The binder covered two neighbouring surfaces of its target, the cupin domain of a bacterial WbuC metalloprotein. One was an exposed stretch of loops and helix, and the other was a pocket of histidine-bearing strands with arginines and phenylalanines around it.

Target sequence: MIKVRKENDEVLYPEDDLVLVSAQDLDELKRRASLNPRRRIRLCAHRSPDDRLHEMVIVHMRECYVRPHKHLDKAESMLILEGEVDVVLFHEDGSLRQIIQMGAPGTGKIFYQRLSSSVYHCLLIRTEFLVFNEVIEGPFIRDNTVFPAWAPVEDAPAEFRARIDALIQSKEQ

Starting sequence of the 81-residue minibinder: GETEAEAKARRKADRAPVRAIIRVLLGINDRNLAIIANSPSDEKREQAKRDLATVFAIMQILNDLLMILAGPDAPDEYDVH

Co-folded model of the target and the binder:
Amino acid sequence: MIKVRKENDEVLYPEDDLVLVSAQDLDELKRRASLNPRRRIRLCAHRSPDDRLHEMVIVHMRECYVRPHKHLDKAESMLILEGEVDVVLFHEDGSLRQIIQMGAPGTGKIFYQRLSSSVYHCLLIRTEFLVFNEVIEGPFIRDNTVFPAWAPVEDAPAEFRARIDALIQSKEQ
Amino acid sequence: GETEAEAKARRKADRAPVRAIIRVLLGINDRNLAIIANSPSDEKREQAKRDLATVFAIMQILNDLLMILAGPDAPDEYDVH
């Protein structure tokens, strides 16, 4: 594992100026994600939340709940390294706007996206592990992440995922 | 006194009734969204939009209450993607 400073069990920051990530590093991240209550972890390539460019290697397991949210005045990108995910976009009222089926390049699915506008979105992870690189504008400003009233606070992720899956199926008809 | 494990269990139990209410409200709003998307009646769609807004206001209060009741168990959700 590269040398990291542990901010908490889910958030790692690098100790070195040059950040190099190997397959062994990803295996260690997966192991740690499996032990975390929320089944996720990220390795930041940036040194602090105050950096202007945030780049992260993120591991989420299927059980991970990614609460619908949007970012004010920021662009973000997502590059899938391993696994498959449905990225769900919502209208302001919580109705389904779009579903983007993504996967690592070998799957033949979309593997890269960049979103430069404030749109509510969440992730429905479809494989045991999802590994992706994310880039987002910094610095981190807590009030620039907005959560909608129609999305539950963590603690009931299976029920939320089932509800969204039902909405997806009804729209496909 | 109370152990840390017992405190976590108590905080989880305190949140369970609030989550049950939120589940009901989500179901109500799934019906409201279906009316907004599918009803041919302008009056029914506008009423559903008003009902949706009312339920959202209630759910915001309940989500805030969940965070208060979680206390030290509250997740940091503001650094998400």
């Amino acid at each position: 594992m590269i040398k990291v400073r542990k901010e908490n069990d889910e958030v790692l920051y690098p100790e070195d100026d040059l950040v190099l990530v190997s397959a062994q590093d990803l295996d260690e991240l997966k192991r740690r994600a499996s032990l975390n209550p929320r089944r996720r972890i990220r390795l930041c390539a940036h040194r602090s939340p105050d950096d202007r460019l945030h780049e992260m290697v993120i591991v989420h397991m299927r059980e991970c709940y990614v609460r619908p949210h949007k970012h004010l005045d920021k662009a973000e990108s997502m590059l899938i390294l391993e696994g498959e995910v449905d990225v769900v976009l919502f209208h302001e009222d919580g109705s389904l706007r779009q579903i983007i089926q993504m996967g690592a390049p070998g799957t033949g699915k979309i593997f890269y996206q960049r979103l430069s506008s404030s749109v509510y979105h969440c992730l429905l992870i479809r494989t045991e592990f999802l590994v992706f690189n994310e880039v987002i504008e910094g610095p981190f400003i807590r009030d620039n992440t907005v959560f909608p009233a129609w999305a539950p606070v963590e603690d009931a992720p299976a029920e939320f995922r089932a509800r969204i899956d039902a909405l997806i199926q009804s729209k496909e008809q | 006194g109370e152990t840390e494990a017992e405190a976590k269990a108590r905080r989880k139990a305190d949140r369970a009734p609030v989550r049950a209410i939120i589940r009901v409200l989500l179901g109500i709003n799934d019906r409201n969204l279906a009316i907004i998307a599918n009803s041919p009646s302008d009056e029914k769609r506008e009423q559903a939009k008003r009902d949706l807004a009312t339920v959202f206001a209630i759910m915001q209060i309940l989500n805030d209450l969940l965070m208060i009741l979680a206390g030290p168990d509250a997740p940091d959700e503001y650094d998400v993607h």

The binder's two helices lay against the target segment from A149 to R163 and the loop around target D93, while its tail, residues 76–81, reached into the pocket. All structures and outcomes here were computed from a model and remain unverified by experiment. Each step mutated the template, meaning the best design up to that point, and was compared with it.

Following N63→V in the binder's second helix, the complex showed impaired predicted binding. The asparagine had hydrogen-bonded to the backbone of target A149 and V153. A valine side chain cannot make such bonds, which probably explains why the variant had no reliable placement on the target.

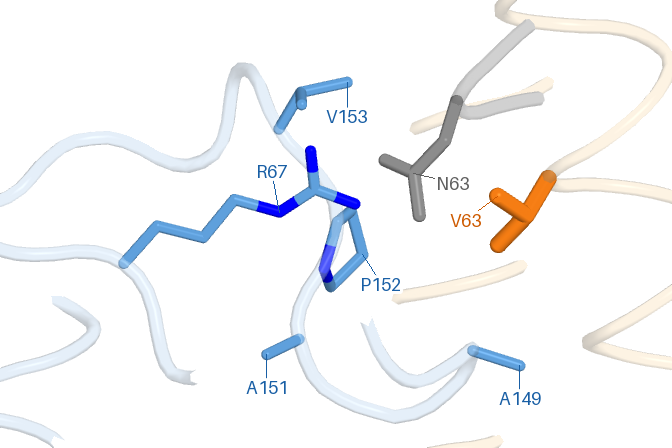
N63→V beside target A149, A151, P152 and V153, with the old side chain in gray, the new one in orange and target residues in blue. In every panel, a dashed line is a polar contact in that particular model; some don't hold up in repeat predictions, and the text doesn't count them.

Once N63→M/Y78→E was made, the modelled interaction was undermined, and the binder's position became uncertain. Methionine removed the same hydrogen-bonding amide, while glutamate replaced a tail ring that had rested against target F140, R142 and F147. Either loss could have been responsible.

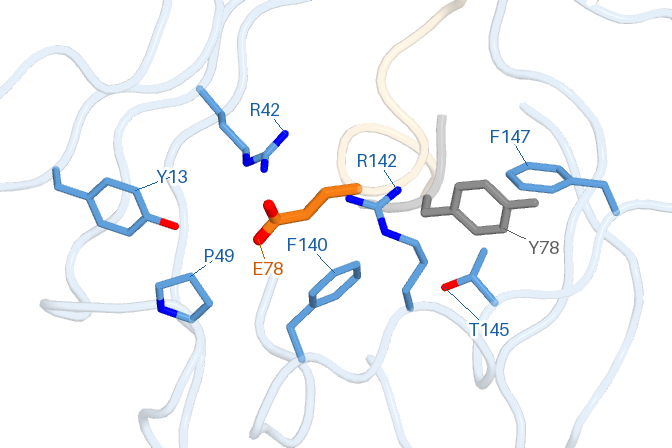
Y78→E, overlaid on the template's pose, with target F140, R142, T145 and F147.

Consider L66→V, which worsened binding in the prediction. This second-helix leucine only grazed target V153, so its contacts hardly explain why the variant lacked a well-defined pose. Valine is shorter and less comfortable in a helix, and either property may have mattered.

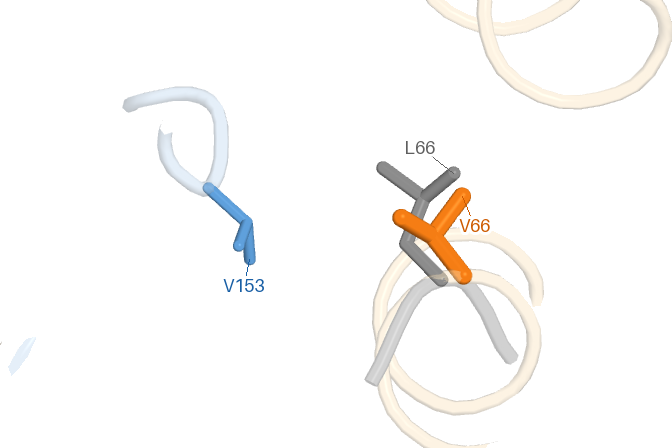
L66→V, superimposed on the template's pose, next to target V153.

Checked in silico, R15→Y looked like a downgrade. The arginine, in the binder's first helix, had no consistent partner on the target, and the tyrosine variant could not be placed with confidence. The contacts offered no explanation.

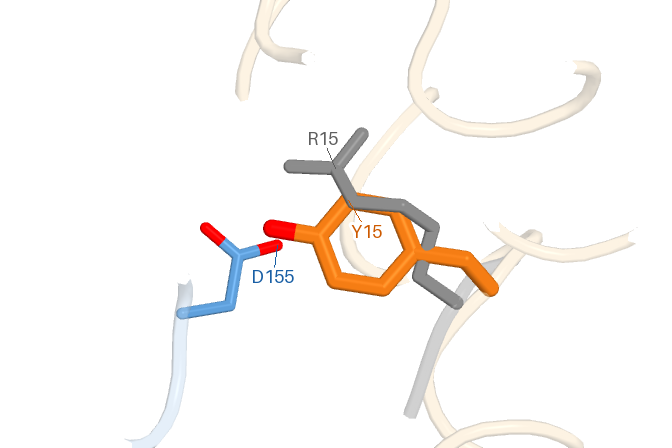
R15→Y, laid onto the template's pose, near target D155.

Following M59→W, computed binding was impaired. The methionine had leaned from the second helix onto target A149, and with tryptophan no convincing arrangement emerged. I suspect the rigid indole was too bulky for a spot where the helix passed close to the target loop.

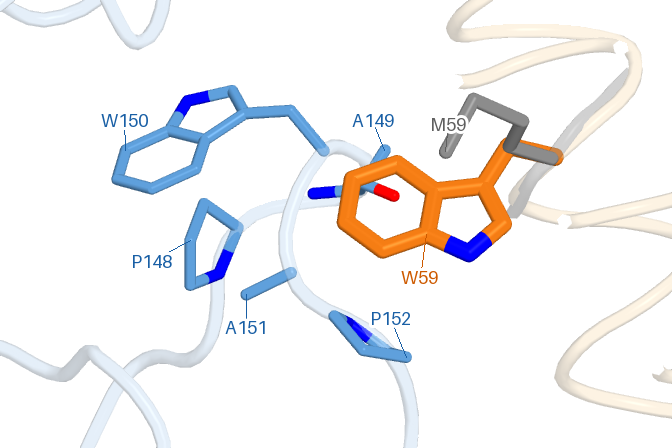
M59→W, overlaid on the template's pose, along the target loop from P148 to P152.

With R19→F/M59→I in place, the predicted interaction was weakened and its geometry left unresolved. Binder R19, in the first helix, had formed a salt bridge with target D155 and a hydrogen bond to the backbone of target V153, neither of which a phenyl ring can supply. Isoleucine also put a β-branched side chain opposite target A149, so the blame could not be assigned to one mutation.

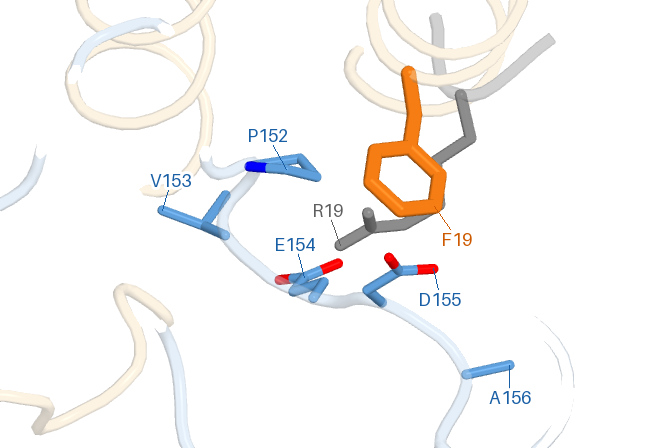
R19→F beside target V153, E154 and D155.

Take E77→V, which lowered expected binding. This tail glutamate had lain against target F147, yet a more hydrophobic residue gave no dependable pose. The position apparently needed something besides a nonpolar surface, perhaps the charge or a backbone shape that valine disfavors.

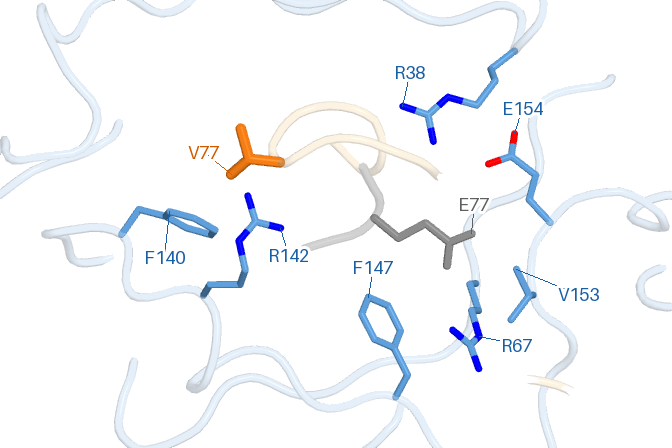
E77→V, superimposed on the template's pose, with target R38, R67, R142 and F147.

Checked on its own in silico, Y78→E looked like a downgrade, with no clear docking position. Glutamate might have paired with target R142, but it could not replace the broad face that tyrosine presented to that arginine and to target F140 and F147. This mutation was therefore harmful even without N63→M, and the starting design remained the template.

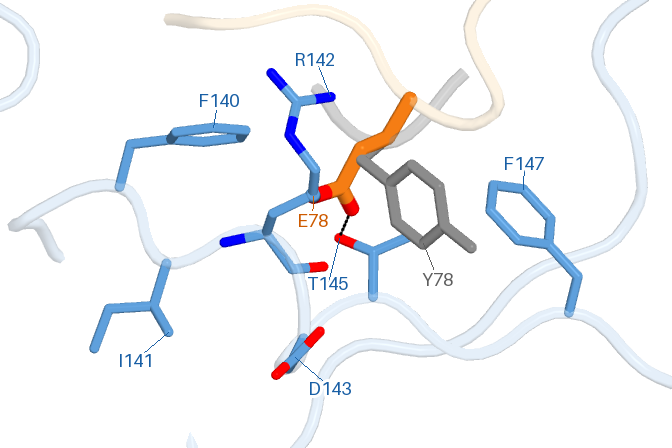
Y78→E among target F140, R142, T145 and F147.

Following E77→D, the complex showed greatly improved predicted binding. The aspartate kept the contact with target F147 and added salt bridges to target R38 and R40. Since the charge was unchanged, the likely explanation is geometric: a side chain shorter by one methylene held the carboxylate where both arginines could reach it. Elsewhere, binder N63 gained a hydrogen bond to the backbone of target A151, and binder D30 lost its salt bridge to target R163. This variant became the template.

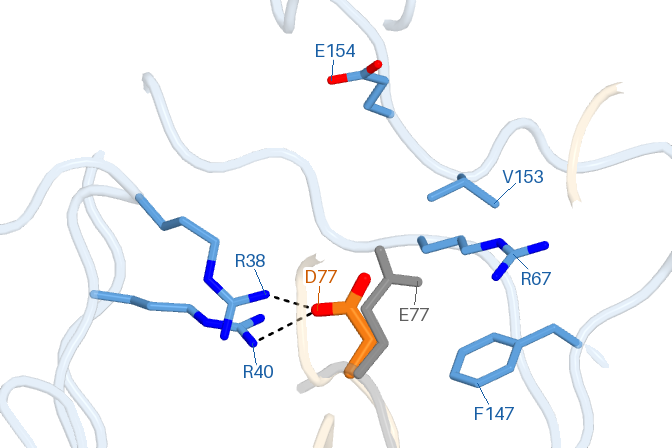
E77→D with target R38, R40 and F147.

Once L66→Y was made, the modelled interaction was severely undermined. The leucine had only brushed target V153 and E154, but the tyrosine variant had no trustworthy pose. Together with the valine result, this hinted that leucine's shape mattered more than its light contacts suggested.

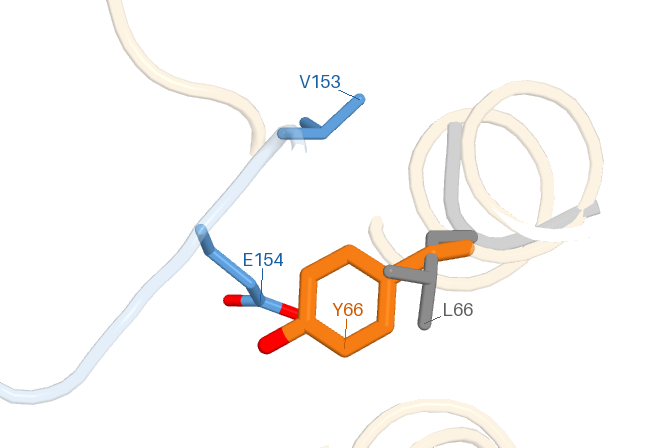
L66→Y, laid onto the template's pose, beside target V153 and E154.

Consider Q60→M/Y78→T, which made predicted binding far worse and left the binder's placement in doubt. Binder Q60, in the second helix, had made only glancing contact with target A149. Binder Y78 had nestled against target F140, R142 and F147, with its backbone hydrogen-bonded to target T145. Losing the ring seems the likelier cause, given Y78→E, although neither of these two mutations was tested alone.

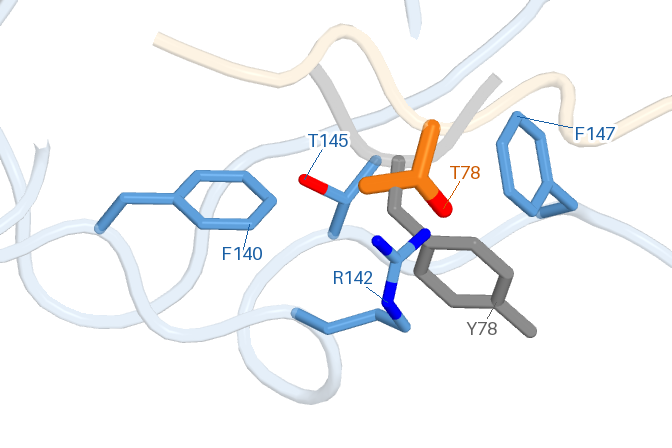
Y78→T with target F140, R142, T145 and F147.

In silico, L66→K looked like a downgrade. The lysine did hydrogen-bond to the backbone of target V153, while binder D30 regained its salt bridge to target R163 and binder L33 met target D93. Against that, binder D79 lost its contact with target F140. These exchanges do not readily explain the result, and they show that added polar contacts need not mean a better design. Leucine stayed.

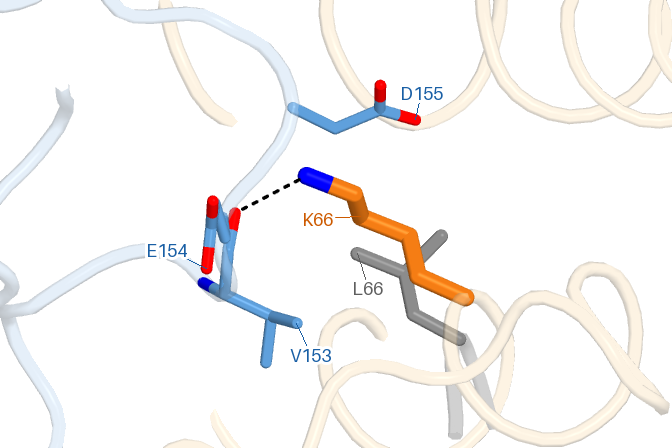
L66→K next to target V153, E154 and D155.

Following M59→L/D79→Y, computed binding improved. Binder L59 sat against target A149, whereas the template's methionine had touched target W150. In the tail, D79 had formed a salt bridge with target R42 and touched target F140. Tyrosine gave up that charge pair but lay against target R42, H54, M56 and F140, hydrogen-bonded to target H46 and H54, and bonded to target R42 through its own backbone.

Further away, binder L26 met target W150, binder D30 paired with target R163 and binder H81 hydrogen-bonded to target E76, while binder N63 lost its bond to target A151. A better-filled pocket is an attractive explanation, but the contributions of the two mutations were not separated. Both passed into the template.

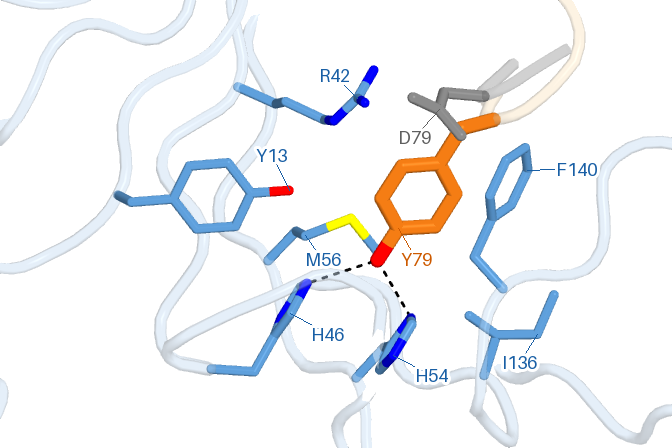
D79→Y among target R42, H46, H54, M56 and F140.

Once L59→R was introduced, the predicted interaction was drastically weakened, and no credible pose remained. Leucine had provided a compact nonpolar contact with target A149. Arginine, like tryptophan, was probably too large there, and it also brought a charge that would be costly to bury.

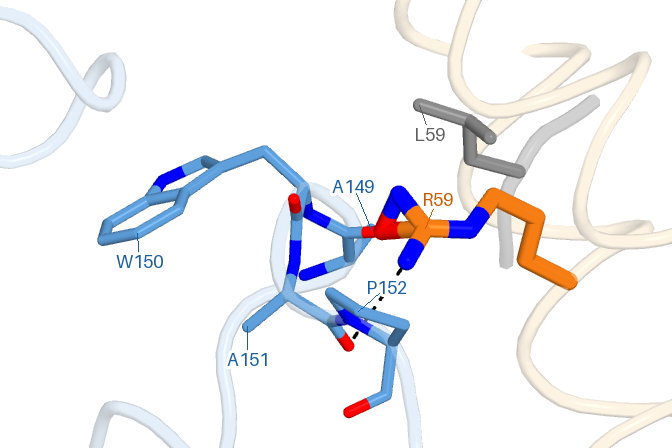
L59→R beside target A149, W150, A151 and P152.

Take D76→P, which sharply worsened expected binding. This tail aspartate had made a salt bridge with target R142 and, through its backbone, a hydrogen bond with target R38. Proline removes the charge and restricts the backbone, and either change could explain why the model no longer settled on a bound arrangement.

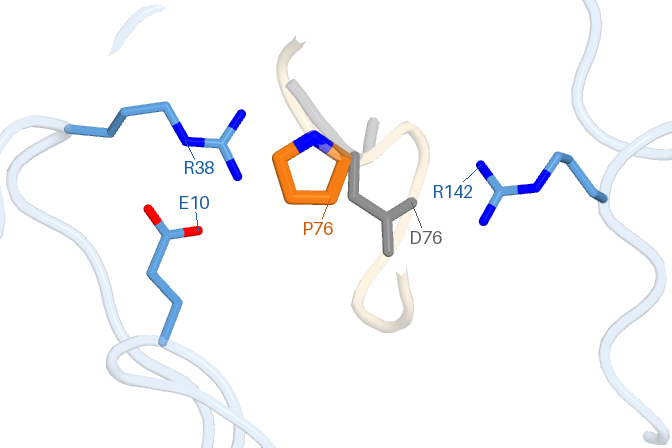
D76→P with target E10, R38 and R142.

Checked in silico, F56→Q looked like an upgrade. The phenylalanine, in the second helix, had pressed against target D93, A149 and W150. Glutamine kept the contact with target W150 and hydrogen-bonded to the backbone of target D93, while binder L33 and L52 gained contacts with target G94 and D93, respectively. A slimmer, polar side chain seems to have suited the exposed backbone of this loop better than a ring did. The mutation joined the template.

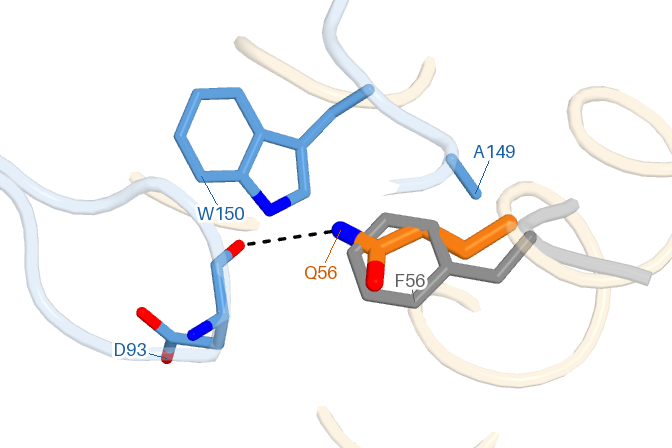
F56→Q with target D93, A149 and W150.

Following R23→L, the complex showed impaired predicted binding. The first-helix arginine had formed a salt bridge with target E159, which leucine scarcely reached. Binder R19 took over that pairing but left target E154, and binder N63 and L66 lost their packing against target P152 and V153, respectively. Removing one charge pair appeared to loosen the fit along the adjacent loop, so arginine was retained.

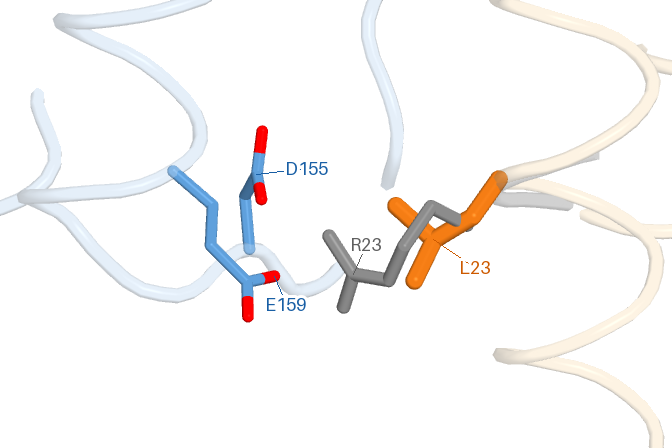
R23→L near target D155 and E159.

The best design of the series carried F56→Q/M59→L/E77→D/D79→Y. It was predicted to bind far better than the starting design, and its interface was modelled with confidence.

Final sequence: GETEAEAKARRKADRAPVRAIIRVLLGINDRNLAIIANSPSDEKREQAKRDLATVQAILQILNDLLMILAGPDAPDDYYVH

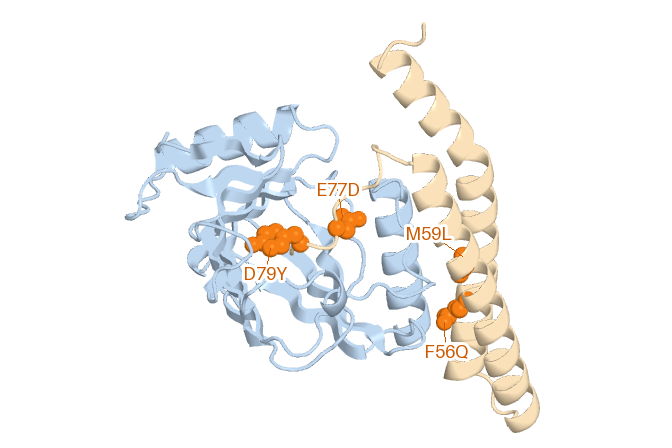
The whole final complex, with the target in pale blue, the binder in pale orange and side chains that differ from the start as orange spheres.

Against this target, the predictions favored a binder tail with two acids followed by two aromatic rings. Aspartate at 77, paired with target R38 and R40, gave the clearest single gain, and aspartate at 76 did far better than proline. Tyrosine at 78 covered target F140, R142 and F147. Tyrosine at 79, favored together with leucine at 59, offered packing and hydrogen bonds among the pocket's histidines.

On the binder's helices, the predictions favored amides facing exposed target backbone: N63 against target A149 and V153, and Q56 against target D93. Leucines at 59 and 66 suited the small nonpolar contacts with target A149 and V153. Arginine was preferred at 23, opposite target E159, and at 15, which paired with target E154 in the final complex. The changes to avoid, according to the model, were tryptophan or arginine at 59, valine, tyrosine or lysine at 66, proline at 76, loss of the ring at 78, and hydrophobic replacements for the polar side chains at 23, 63 and 77.